# Editing a minibinder against a SUI1-related protein

The target is the translation initiation factor SUI1-related protein from Richelia.

Target sequence: MASSNSKSYENITVYSEFGSHKQTRQEKANPDLSPEKQHLQIQGTRTGRKGKTVTIVTGFQTNPDNLQALLKQLKTQCGTGGTVKDNTIEIQGEQKQKILTILEKKGYKVKITSS

Starting binder sequence: NENENENERESERERERRRREIRRLIQYILRLVRQGRGTRRQYRRLIRRLIRLLEENEDDDDMPEPEAILDLLEDNGAPPFVIRALREAIEAAQ

In silico complex, binder last:
């Protein structure tokens, strides 16, 4: 019987679970107003090529990193997409009342305005 | 015409039921991710169901795009195999 041939075996992909590793980012502190001092406006509009409804939040006086953190919270709680543009938060869908409730719980002064 | 009005209201209720189902599924998946729970098979099944529902309701203005689901998963710390399941589900739906 001929001894083993030089056949390559199929590579086994080791799927690793995520590990704990972090890098603490040192951000330069930019003061931002407390929520109670910020007067926000919420309005709905249709944008995009399909006319999708977008909820827009304006009036922030918050540094960019905190605004991005707020965006992530709003997206998660609304279960949809969104972005920050020019110190404004845009959330996909008609979410005016839900976003009002969330922001009021965080201490912001919020009004829904007519579009 | 009362029959036309009733049909429109029934259609709206059905759309709202689909919206609620999709939103509940999104939140359930996000909760599993945040808790670090769920098997690979569970995520594949849940994510495939979600993407199918979104494709079936792609003309609904209030429903997110599949790219928004990717962002949500990443924002909530989803491990790579969950992200892969999402990309595979999106490809299969095309």
């Amino acid at each position: 019987m001929a001894s083993s041939n030089s056949k390559s075996y199929e590579n086994i992909t080791v799927y690793s679970e995520f590990g704990s590793h972090k890098q603490t980012r040192q951000e330069k502190a930019n003061p931002d107003l407390s929520p109670e001092k910020q007067h926000l406006q919420i309005q709905g509009t249709r944008t995009g090529r399909k006319g999708k409804t977008v909820t827009i939040v304006t009036g922030f006086q918050t540094n960019p990193d905190n605004l991005q953190a707020l965006l992530k919270q709003l997206k998660t709680q609304c279960g949809t997409g969104g972005t920050v543009k020019d110190n404004t938060i845009e959330i996909q869908g008609e979410q005016k009342q839900k976003i009002l409730t969330i922001l009021e719980k965080k201490g912001y002064k919020v009004k829904i305005t007519s579009s | 015409n009362e029959n036309e009005n009733e049909n429109e209201r029934e259609s709206e209720r059905e759309r709202e039921r689909r919206r609620r189902e999709i939103r509940r599924l999104i939140q359930y998946i996000l909760r599993l991710v945040r808790q670090g729970r769920g098997t690979r098979r569970q995520y594949r099944r849940l994510i495939r169901r979600l993407i199918r529902l979104l494709e079936e309701n792609e003309d609904d203005d209030d429903m997110p795009e599949p790219e928004a689901i990717l962002d949500l998963l990443e924002d909530n710390g989803a491990p790579p195999f969950v992200i892969r399941a999402l990309r595979e589900a999106i490809e299969a739906a095309q």

All structures and outcomes here come from comparing computed models of the complex, and none is measured.

Mutant 1. Computed against the starting design, P64H is strongly negative for binding. Binder P64 lies in a loop and rests on target T80, whereas the histidine version cannot be placed reliably on the target. Proline restricts the backbone, so it may shape the loop as well as supply a contact.

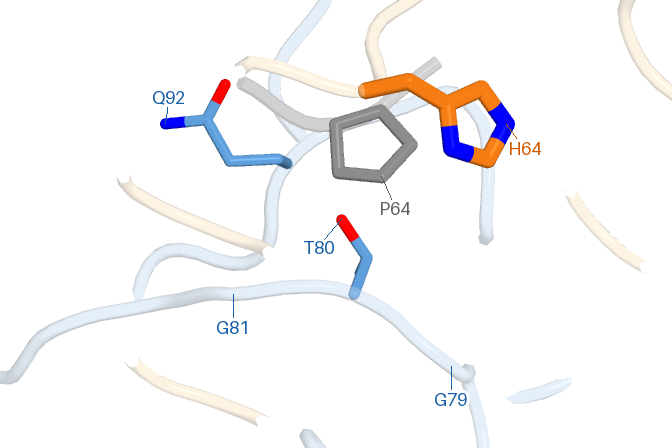
P64H beside target T80 and Q92, with the old side chain in gray, the new one in orange and target residues in blue. The close-ups each come from a single predicted structure, whose polar contacts are dashed; a bond that most other predictions lack is treated as absent in the text.

Mutant 2. After R23H, the binder is predicted to gain affinity over the starting design. The arginine, in helix 1, only grazes target C78 and Q95; the histidine packs against C78, and the binder shifts its position. A compact ring may fit here better than a long, charged chain. R23H is carried forward.

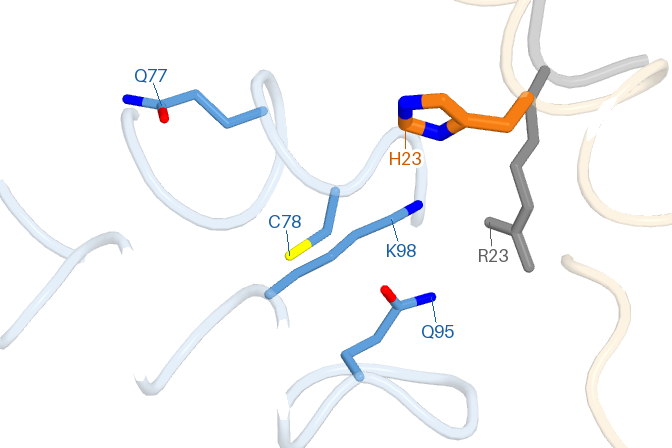
R23H with target C78, Q95 and K98.

Mutant 3. Together, I26F, D61N and E65Y seem to diminish predicted affinity sharply. Binder I26, in helix 1, lightly touches target G79, while loop residues D61 and E65 form salt bridges with target R46 and K52. The mutant has no dependable binding mode. Either the lost negative charges or the added bulk could be responsible.

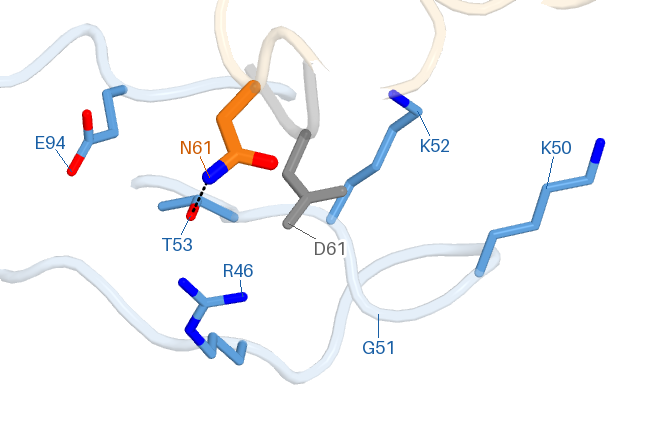
D61N with target R46, K52 and T53.

Mutant 4. Q27R is predicted to underperform the best design so far by a wide margin. From helix 1, the glutamine hydrogen-bonds to the backbone of target T76 and Q77. With arginine, no convincing complex emerges, perhaps because it is too long for those bonds and brings positive charge to a lysine-rich surface.

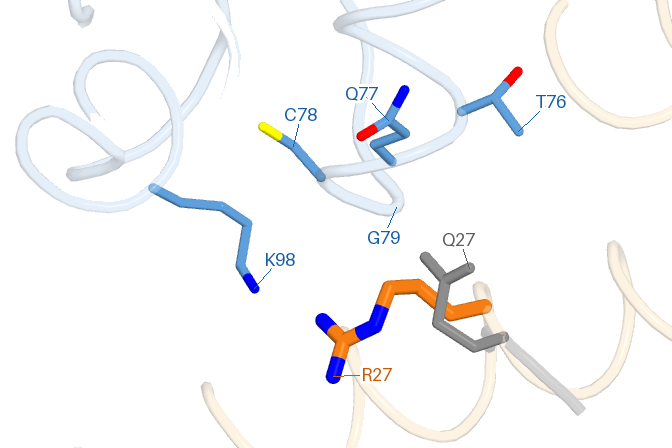
Q27R with target T76, Q77 and K98.

Mutant 5. With M63K, the binder's modelled hold on the target loosens greatly. The loop methionine only brushes target K52, yet lysine leaves the binder's placement uncertain. Repulsion between the two lysines is one possible cause.

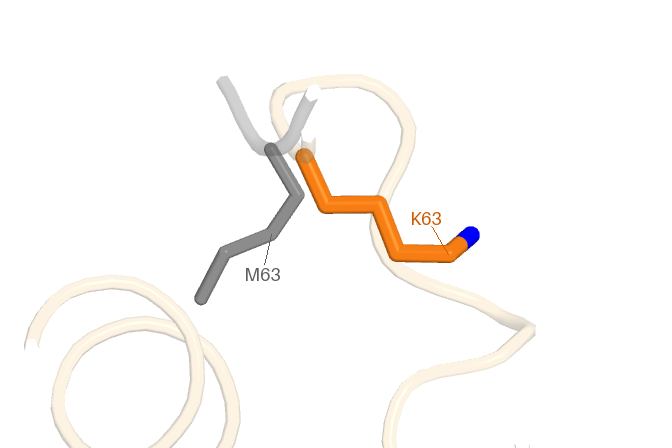
M63K, with no target residue close enough to draw.

Mutant 6. With D61E, D62Y and A68G applied, binding is expected to be much reduced. In the binder's loop, E61 keeps the salt bridge to target R46, and Y62 still lies against target E94. In helix 3, glycine trades alanine's packing on target T80 for glancing contacts and may destabilize the helix, though its effect is not isolated. New bonds from binder D71 to target K75 and G82 do not compensate.

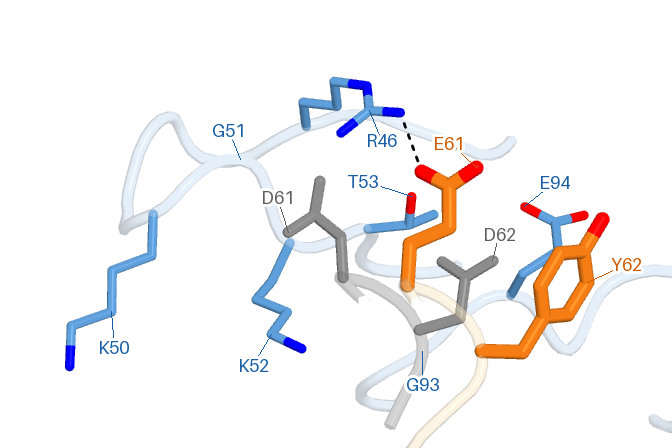
D61E and D62Y with target R46, K52 and E94.

Mutant 7. Computed against the best design so far, D62N is positive for binding. The loop aspartate lies against target E94, another acid. Asparagine packs against both G93 and E94 and hydrogen-bonds to the E94 backbone. It probably relieves charge repulsion while keeping nearly the same shape. D62N is carried forward.

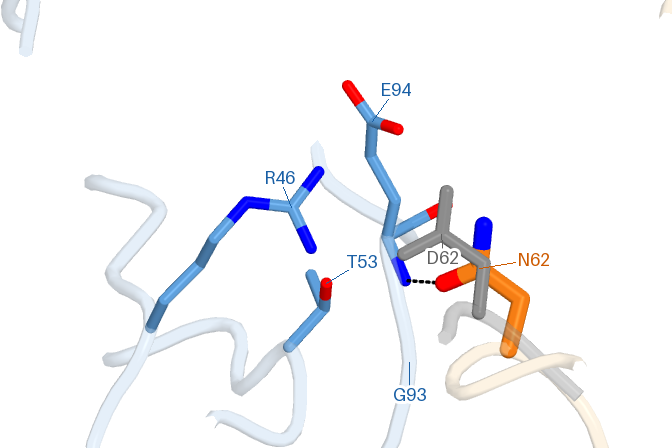
D62N with target G93 and E94.

Mutant 8. After I22L, the binder shows a large predicted loss in affinity. Neither side chain at this helix 1 position makes lasting contact with the target. Binder D60 and D61 actually gain contacts with target R46, K52 and T53, so the contacts do not explain the loss.

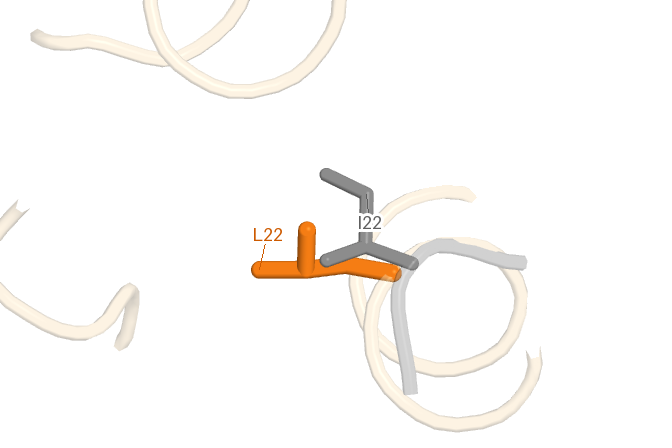
I22L, with no target residue near enough to show.

Mutant 9. N76Q seems to diminish modelled affinity. Both amides hydrogen-bond from helix 3 to target T76. Glutamine's extra flexibility may carry a cost, but the contacts reveal no clear cause.

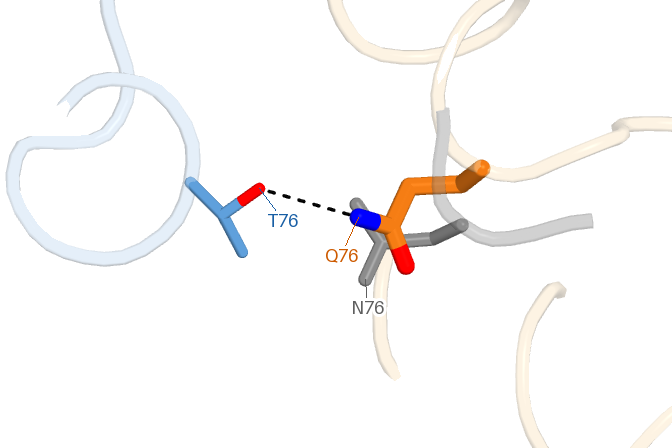
N76Q with target T76.

Mutant 10. The set I26V, N62A and N76H falls far below the best design so far in predicted binding. Binder V26 packs against target G79, and binder H76 both touches and hydrogen-bonds to target T76. However, A62 gives up the backbone bond to target E94 and most of the packing there. Binder H23 and D75 also lose their packing on target C78 and K72. These losses plausibly outweigh the gains.

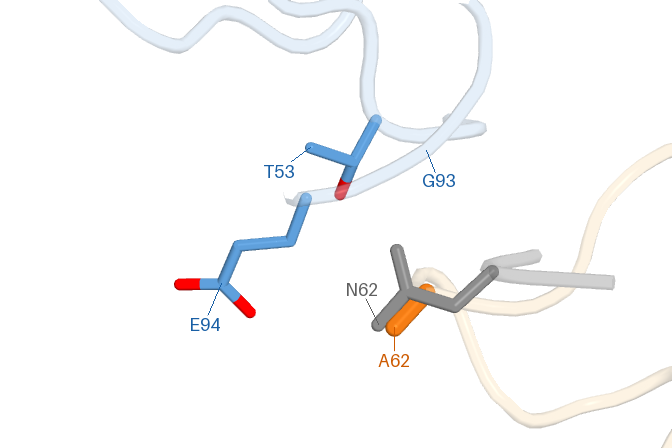
N62A with target T53, G93 and E94.

Mutant 11. With P64Q, the binder's predicted grip loosens severely. Proline sits against target T80, and glutamine, like histidine earlier, yields no trustworthy arrangement of the two proteins. Similar results from two different replacements suggest that the loop relies on proline's rigid ring.

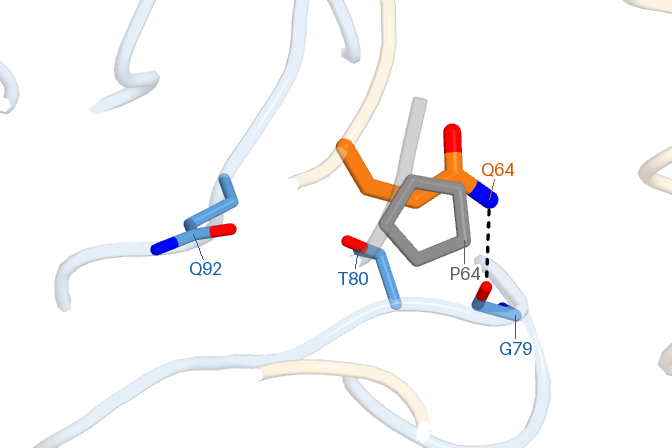
P64Q with target G79, T80 and Q92.

Mutant 12. With L72D applied, computed binding is greatly reduced. The leucine in helix 3 nestles against target K75, G79 and T80, whereas the aspartate version finds no clear placement. Despite the nearby lysine, this site appears to need a nonpolar side chain, since burying a short carboxylate is costly.

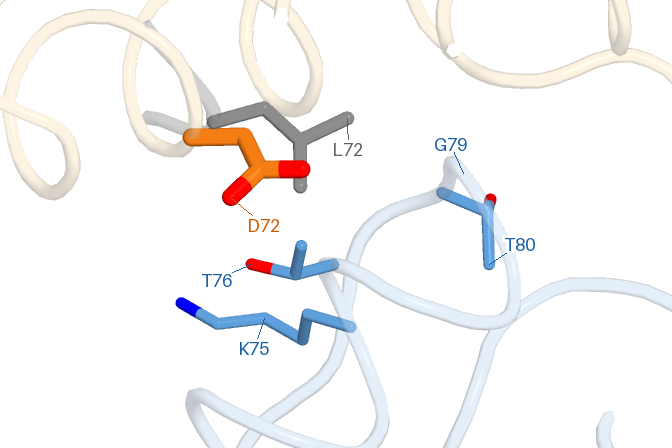
L72D laid onto the earlier design's pose, with target K75, G79 and T80.

Mutant 13. Computed against the best design so far, the combination E4L, D61P and N76Q is positive for binding. Binder position 4 has no steady target contact, and Q76 keeps the bond to target T76. Where D61 leans on target K52, P61 packs against target R46 and forms a backbone hydrogen bond with target T53. Binder E58, D60 and N62 gain bonds to target K50, K52 and T53, respectively, while N62 loses its bond to target E94 and P64 its packing on target T80. Proline may organize the loop, though it is not tested alone. All three edits are carried forward.

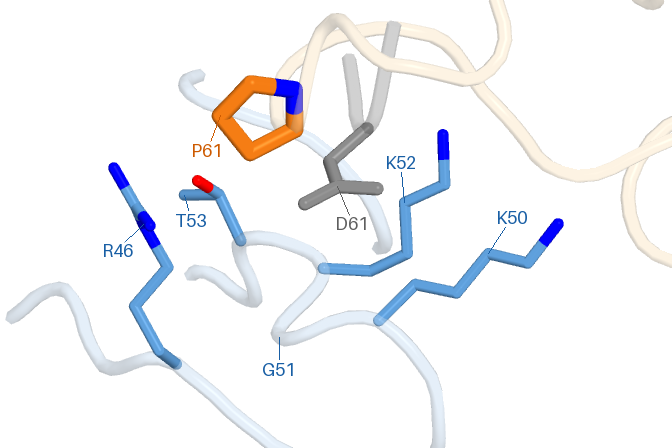
D61P with target R46, K52 and T53.

Mutant 14. After E2N, predicted affinity is about level with the best design so far. Neither residue, near the binder's N terminus, engages the target steadily. The salt bridge from binder E58 to target K50 disappears, which suggests that it contributes little. The edit is not kept.

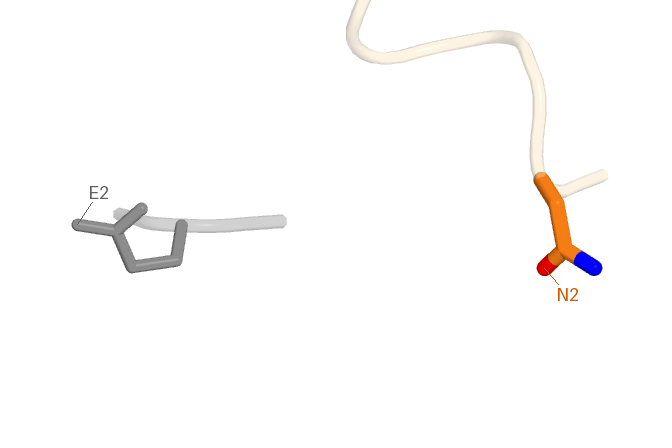
E2N, with the old binder laid onto the new pose and no target residue close enough to draw.

Mutant 15. N5S, T39S and L86F together seem to diminish computed affinity greatly. The first two lie in loops and the third in helix 4, all without steady target contact before or after. The effect is probably indirect: binder D71 loses its bonds to target K75 and G82, and binder D75 its packing on target K72.

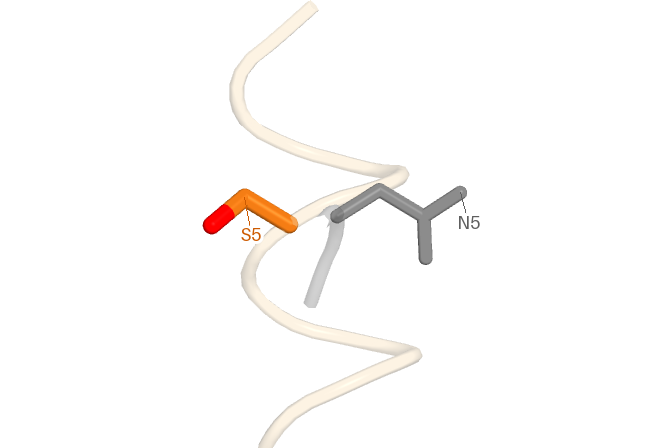
N5S, with no target residue within drawing range.

Mutant 16. The set I22L, E55I and L86F is predicted to outperform the best design so far. These positions, in helices 1, 2 and 4, remain off the interface. Elsewhere, binder P61 and A68 gain backbone hydrogen bonds to target T53 and G81, and binder I69 settles against target T80. Altered packing within the binder may be responsible. Since I22L alone and L86F in another set fare badly, the benefit apparently depends on E55I or on the combination. All three are carried forward.

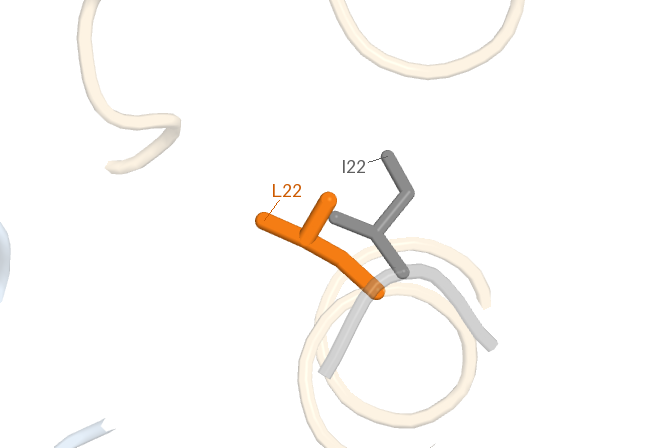
I22L, with no target residue close enough to appear.

Mutant 17. With P64R, A68Y and D71S, the modelled hold loosens drastically, and no reliable complex remains. Beforehand, binder P64 skims target T80 and Q92, binder A68 packs against Q92 and bonds to the backbone of target G81, and binder D71 pairs with target K75. A freer loop, crowding by tyrosine and the lost salt bridge could each contribute.

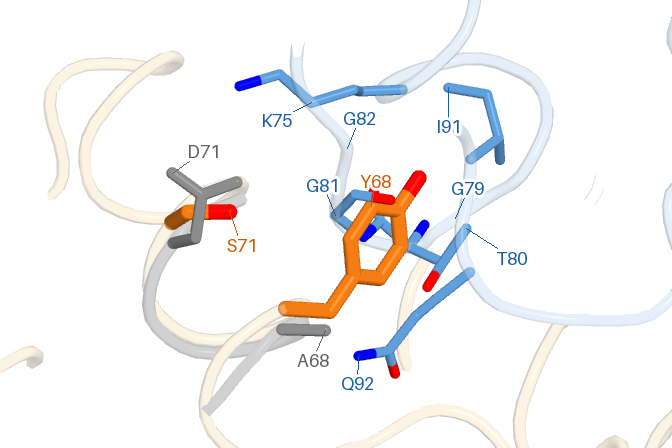
A68Y and D71S laid onto the earlier design's pose, with target K75, G81 and Q92.

Mutant 18. With D60W applied, binding is expected to fall steeply. The loop aspartate hydrogen-bonds through its backbone to target K52, while the tryptophan version has no well-defined position on the target. Because that bond needs no particular side chain, the cause may be bulk or lost negative charge.

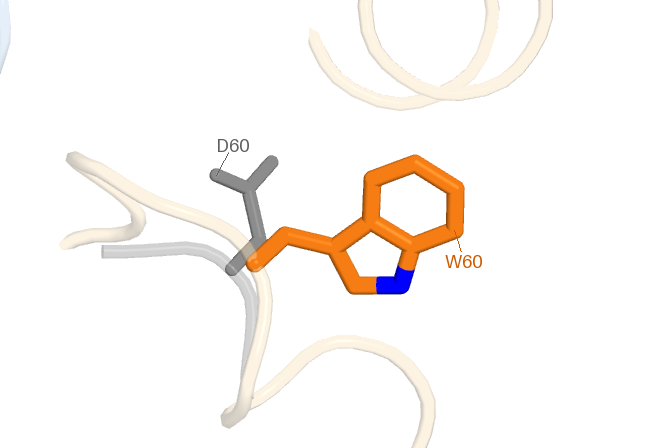
D60W laid onto the earlier design's pose, with no target residue near enough to draw.

The best design overall is mutant 16, which is predicted to bind far better than the start, with a confidently modelled interface. It carries E4L, I22L, R23H, E55I, D61P, D62N, N76Q and L86F.

Final binder sequence: NENLNENERESERERERRRRELHRLIQYILRLVRQGRGTRRQYRRLIRRLIRLLIENEDDPNMPEPEAILDLLEDQGAPPFVIRAFREAIEAAQ

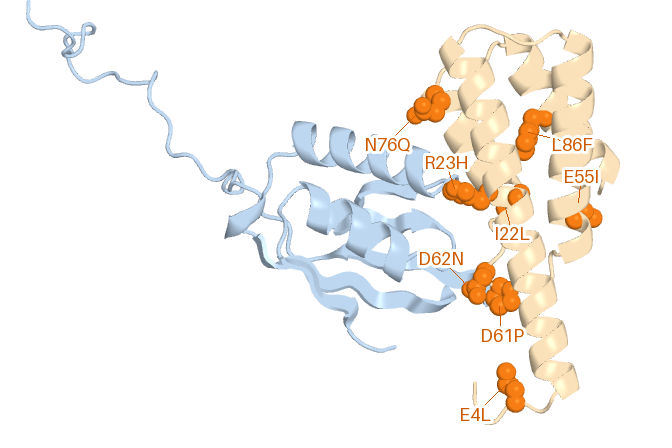
The final complex, with the target in pale blue, the binder in pale orange and side chains that differ from the start as orange spheres.

The predictions favor a binder that meets this target with two helices and a loop. In helix 1, they favor histidine at 23 against target C78 and glutamine at 27 to reach the backbone of target T76. In helix 3, nonpolar L72 covers target K75, G79 and T80. The best design also has a small A68 beside target G81 and acidic D71 and D75 at target K75, though none of these is tested alone. In the loop, the predictions favor aspartate at 60, methionine at 63, proline at 64 and probably at 61, and a neutral amide at 62 beside target E94.

They disfavor positive charge at binder positions 27 and 63, an acid at 62 or 72, tryptophan at 60, and replacing P64. Positions away from the interface also matter, and edits there are best judged in combination.